Mutating a nanobody against an Allomuricauda HPt domain-containing protein

The target is an HPt domain-containing protein from Allomuricauda, or possibly one domain of it: MATKITIQQFESQLKNAEQPFDIKNLLTECMGQVALLEELIRLFKQNVLEFIGNLKVHLTNEDMKGLAFACHKMKSGIKMMKAHGLLQIVEQIDLESKTGKDLKHLNFLYNHFIDEYSRLEKQIDRECDEMKNQ

The starting binder is a nanobody, numbered sequentially along its chain: EVQLVESGGGLVQPGGSLRLSCAASGSISSIWLMAWYRQAPGKGRELVAGITIRGRTAYADSVKGRFTISRDNAKNTLYLQMNSLRPEDTAVYYCAFIDFLADPGTGGRYWGQGTLVTVSS

The predicted pose of the binder on its target:
């Protein structure tokens, strides 16, 4: 049985993640082709924004099955991007939607997802710019 | 569920040409890449060519200038035109659609069964 953790503990785990995001790992999977990587990033950003909107609707409707389904489907793309910090948050939302169903906790996790995505998006943009200027 | 069926493989002499086709059916959500992979005997599967939904293409260095990937959106079909074939191109060629929101358990990829290309004198 998975144990729920506090938001502070969760944030500490994100800061100490074993595999920090590195865009070069993705580029290797793209055969070194920046054009493929740019399309993957575009698709990621589009899908994350849709996910954020969909989760908000599910939270408003208290639709726990909708939350769990959205989280499950999004895992594939998050893993493809190697976005380990986002994956951990999605797994916690999925777990909470199936067990405690605590709306306050779900809203905290939702806001943490948005914050972590914002940090990751800036990192992705910076690393892409650095890569294209070399 | 997505199903991919390759066709067009066969035996061809060095310098010859073949055109591979991949017919796709089923529900496709958020495609990143439609690609051809190949696997030669005793080797791992390698990416040969890919095309994104917006039409950006990429090729392995070993096939640049000889292979052309394309798609027909109306027929939901992916093509690989292979010219100036060499014995080193001998492999089973696989079509793959890489879907950002693929069904759980697929690893993000849908694969065809493969079509054999043999380049031999």

All structures and effects described here are model predictions, and none has been tested experimentally.

What does D99S, at a CDR3 residue that only grazes the target's M80, do to the interaction? It is predicted to tighten it, and the variant becomes the parent for the next step. The serine lightly touches target S76 and M80, while the binder's W32 gains contact with target L43. Removing a charge with no partner may help the loop settle near the nonpolar methionine.

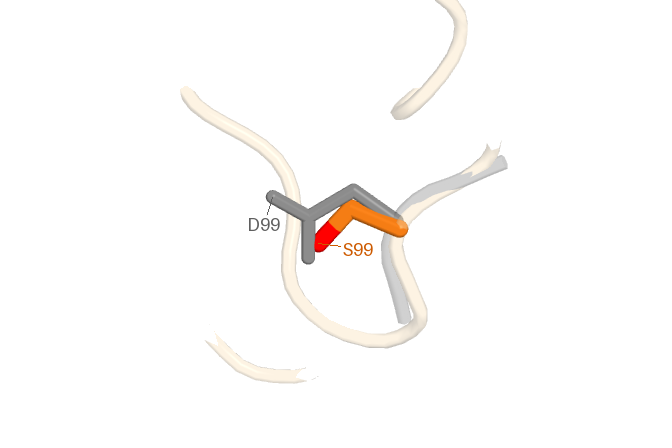
D99S, with no target residue near enough to draw; close-ups show old side chains in gray, new ones in orange and target residues in blue. These views use one predicted model apiece and draw its polar contacts as dashes; only those that persist from model to model count as bonds in the text.

Does T106S, at a CDR3 residue with no lasting target contact, make the nanobody bind better? No, predicted binding stays about the same, and the parent is kept. Serine finds no partner either, so the lost methyl group probably matters little.

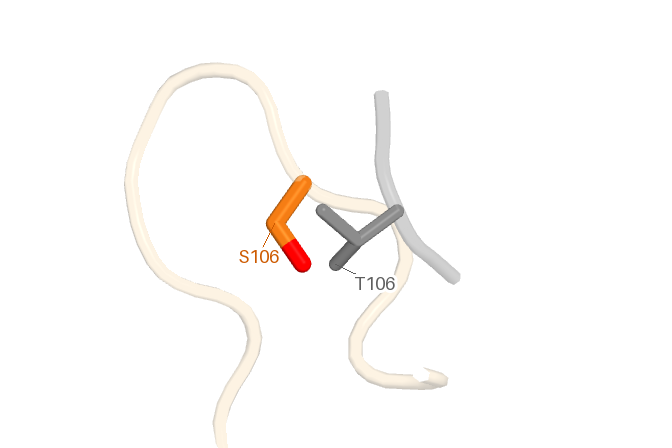
T106S, with no target residue near enough to draw.

The binder's S30 in CDR1 hydrogen-bonds to target N47, and its L101 in CDR3 rests against target N47, K73 and M74. Is binding up, down or flat with S30N and L101D? Up, by prediction, and both mutations are carried forward. N30 keeps the hydrogen bond, and D101 forms a salt bridge with target K73. The binder's A102 gains a backbone hydrogen bond to target S76, and its T52 and P104 reach target L36 and K75, respectively. Meanwhile, its W32 loses contact with target L36 and M80, and its R56 loses a salt bridge to target E38. Pairing a charge with the lysine is a plausible benefit, but neither mutation is tried alone.

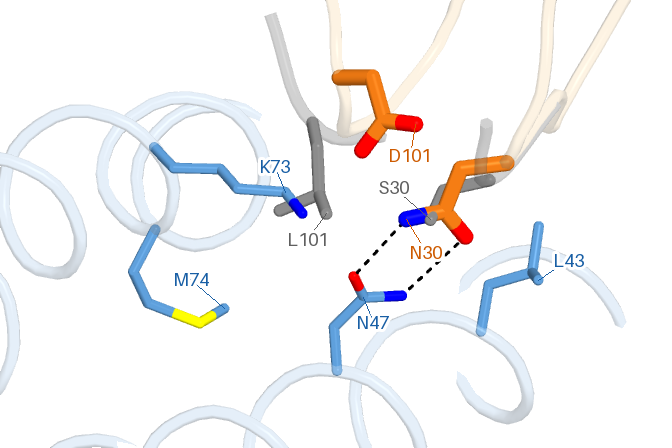
S30N and L101D with target L43, N47, K73 and M74.

In CDR2, the binder's R54 forms a salt bridge with target E39 but also lies against target R42, while its R56 touches target A35. Do R54G and R56N compromise binding? No, they are a predicted improvement and join the parent. G54 has no stable contact, and N56 still meets target A35. Relieving repulsion from the target's arginine may outweigh the lost salt bridge, though either mutation could be responsible.

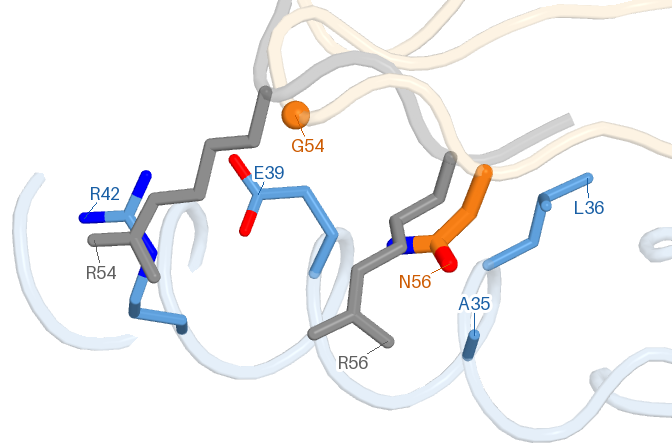
R54G and R56N with target A35, L36, E39 and R42.

The binder's F100 sits among target L40, L43, F44, N47, G77 and M80, and the backbone of its CDR3 neighbor A102 bonds to target S76. Do F100R and A102G improve recognition? No, predicted recognition is far worse, and the parent stays. The variant cannot be placed reliably on the target. Arginine would bring charge into a largely hydrophobic pocket, and glycine may loosen the loop.

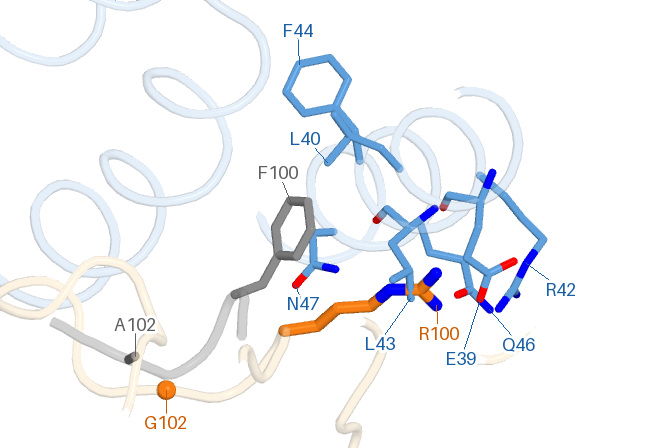
F100R and A102G laid onto the parent's pose, with target residues including L40, L43, F44 and N47.

What does I98K do to the interaction, given that this CDR3 isoleucine leans on target M80? It loosens the modelled interaction greatly and is dropped. Lysine hardly reaches the methionine, and the binder's D103 loses a hydrogen bond to target H72, although its N56 gains one to target E39. A charged side chain is probably a poor match for this nonpolar spot.

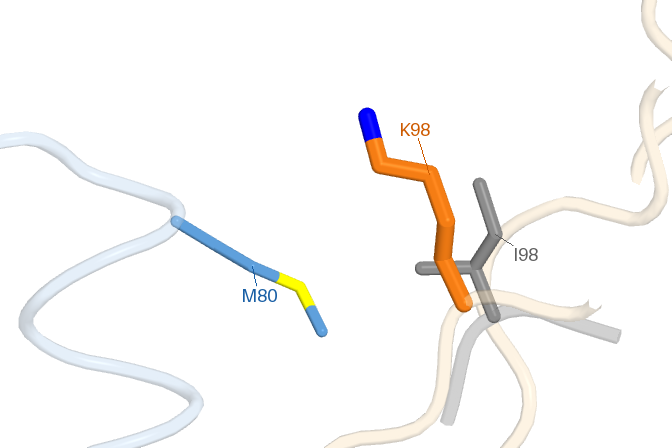
I98K with target M80.

Does F100Y, which adds a hydroxyl to the ring held among target L40, L43, F44, N47, G77 and M80, give better binding? No, the variant is predicted to bind far worse, so phenylalanine stays. Tyrosine keeps those neighbors and even hydrogen-bonds to the backbone of target L40, so the contacts do not explain the loss. Burying or making room for the hydroxyl may cost more than the bond returns.

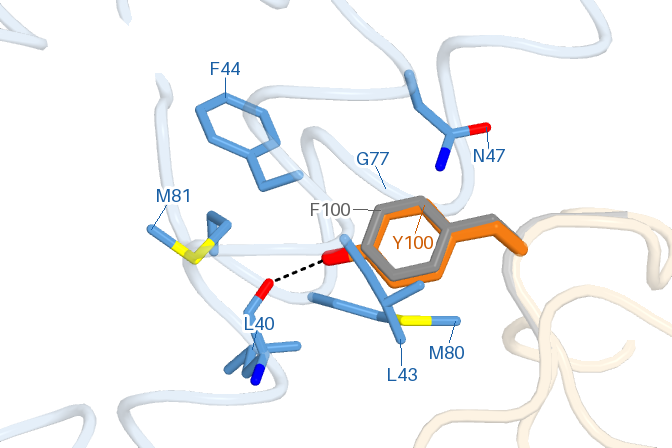
F100Y with target L40, L43, F44, N47, G77, M80 and M81.

The binder's N30 hydrogen-bonds to target N47, and its D103 in CDR3 to target H72. Do N30A and D103Q send binding up or down, or leave it flat? Predicted binding goes sharply down, and neither is kept. A30 only brushes target L43 and N47, and Q103 has no stable partner. The binder's A102 also loses its bond to target S76, and its P104 leaves target K75 and S76. The original hydrogen bonds may hold their loops in place, but their separate contributions are unknown.

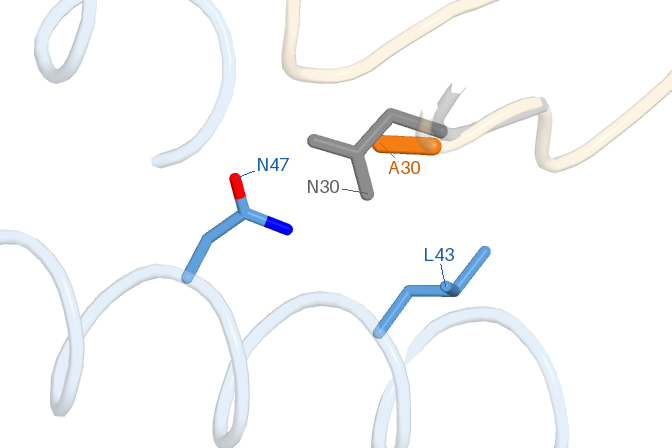
N30A with target L43 and N47.

The binder's S99 skims target M80, while its D103 bonds to target H72. Do S99Y and D103N compromise binding relative to the parent? Yes, severely in the prediction, and both are discarded. No trustworthy bound arrangement emerges. Tyrosine may crowd the loop, or neutral asparagine may suit the histidine less well than aspartate does.

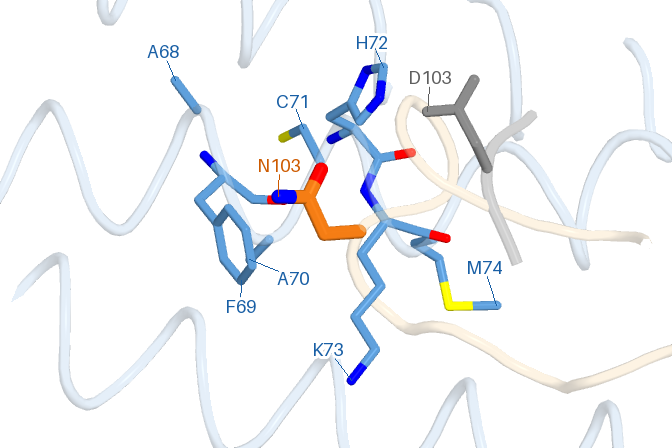
D103N laid onto the parent's pose, with target residues A68 through M74, including H72.

Does L33S, at a CDR1 leucine lying against target L36, improve recognition? No, computed recognition worsens, and leucine remains. Serine loses that contact, and the binder's W32 loses target L43. The binder's T52, N56 and G54 backbone gain hydrogen bonds to target E39, which apparently do not make up for the missing hydrophobic packing.

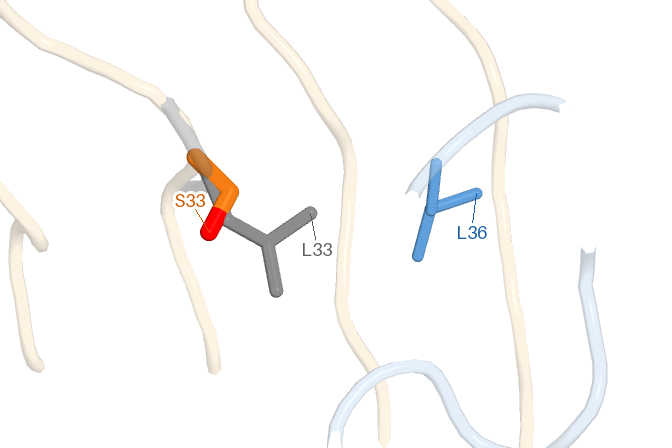
L33S with target L36.

The binder's N56 touches target A35, and its S99 grazes target M80. What do N56W and S99E do to the interaction? They are expected to weaken it greatly, and the parent stands. The variant's position on the target is too uncertain to assign contacts. Tryptophan may be too bulky, and glutamate restores the negative charge removed in the first step, so either could contribute.

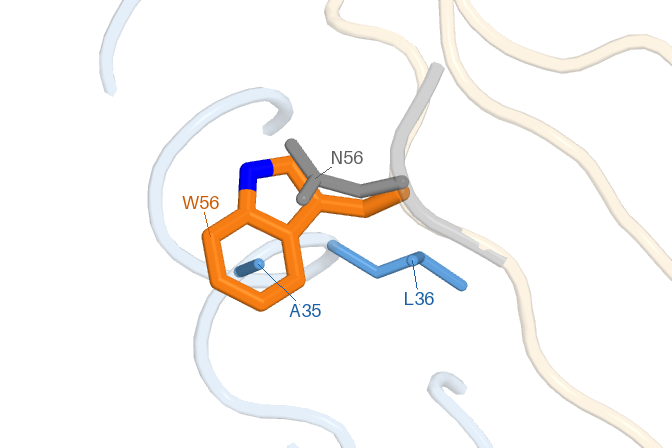
N56W laid onto the parent's pose, with target A35 and L36.

In CDR1, N30 bonds to target N47 and I31 just reaches target L43. Do N30L and I31L make the nanobody bind better? No, predicted binding falls, and the pair is set aside. L30 lies against target Q46 and N47 without the hydrogen bond, while L31 remains marginal. The binder's T52, G54 and N56 again gain bonds to target E39. Losing the polar contact at position 30 is a plausible cause, though this step does not isolate it.

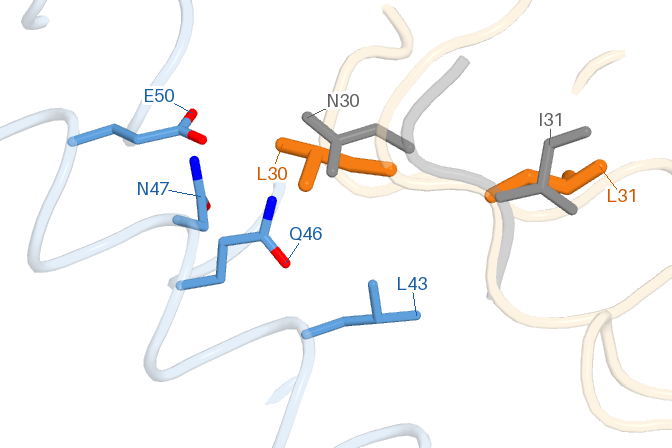
N30L and I31L with target L43, Q46, N47 and E50.

Is binding up, down or flat with T52K, at a CDR2 threonine that meets target L36 and E39? Far down in the model, so threonine is retained. Lysine touches the same residues without forming a salt bridge, while the binder's N56 loses target A35 and its A58 loses target M31. The longer side chain may push this loop away.

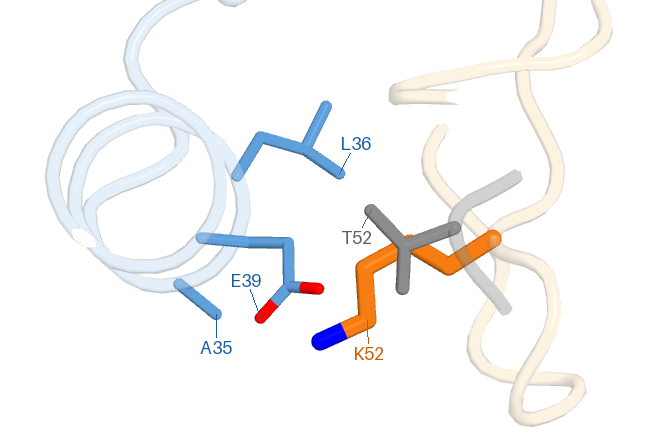
T52K with target A35, L36 and E39.

The binder's W32 in CDR1 spans target C30, L36, E39, L40 and L43 and hydrogen-bonds to the backbone of that L36. Does W32V compromise binding? Yes, the predicted loss is large, and the parent is unchanged. The model finds no dependable placement for the variant. Valine is hydrophobic, but it is probably too small to cover this surface, and its side chain cannot donate a hydrogen bond.

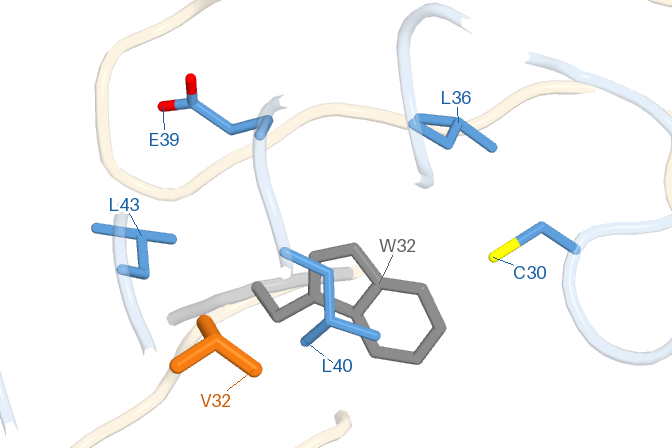
W32V with target C30, L36, E39, L40 and L43.

Does T57S, at a CDR2 residue in faint contact with target Q33 and L36, improve recognition? No, predicted recognition is essentially unaffected, and the mutation is not adopted. Serine makes the same light contacts, suggesting that the methyl group contributes little.

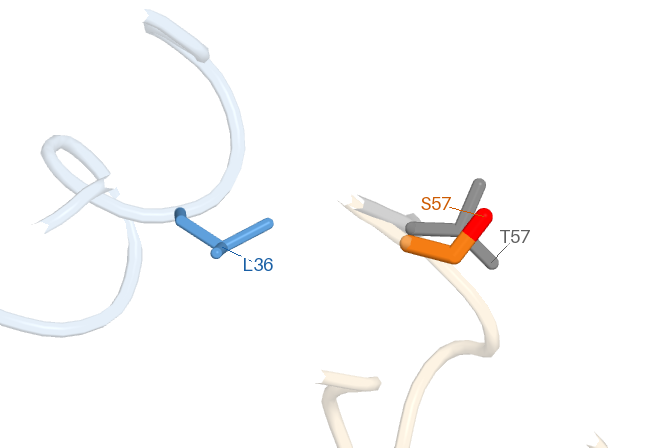
T57S with target L36.

The best design carries S30N, R54G, R56N, D99S and L101D, and is predicted to bind far better than the starting nanobody, with a confidently modelled interface: EVQLVESGGGLVQPGGSLRLSCAASGSISNIWLMAWYRQAPGKGRELVAGITIGGNTAYADSVKGRFTISRDNAKNTLYLQMNSLRPEDTAVYYCAFISFDADPGTGGRYWGQGTLVTVSS

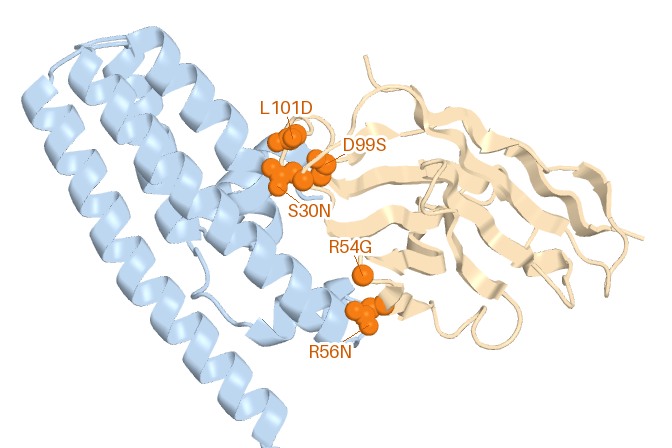
The final complex, with the target in pale blue, the binder in pale orange and the side chains that differ from the start as orange spheres.

The predictions favor a binder built around the aromatic residues W32 and F100. The tryptophan covers the target's helical surface around L36, L40 and L43, while the phenylalanine fills the pocket bounded by target L40, F44, G77 and M80. Nonpolar side chains support them, with binder L33 against target L36 and binder I98 against target M80.

Around this core, the favored design has matched polar partners: binder N30 for target N47, binder D101 for target K73 and binder D103 for target H72, although the evidence for each comes from paired mutations. It also has a small neutral residue at binder position 99, a compact one at 52, and neutral replacements for the arginines at 54 and 56. Binder positions 57 and 106 tolerate serine. The predictions argue against shrinking W32 or L33, adding a hydroxyl to F100, or placing lysine at 52 or 98, and they give no reason to trade hydrophobic packing for extra hydrogen bonds to target E39.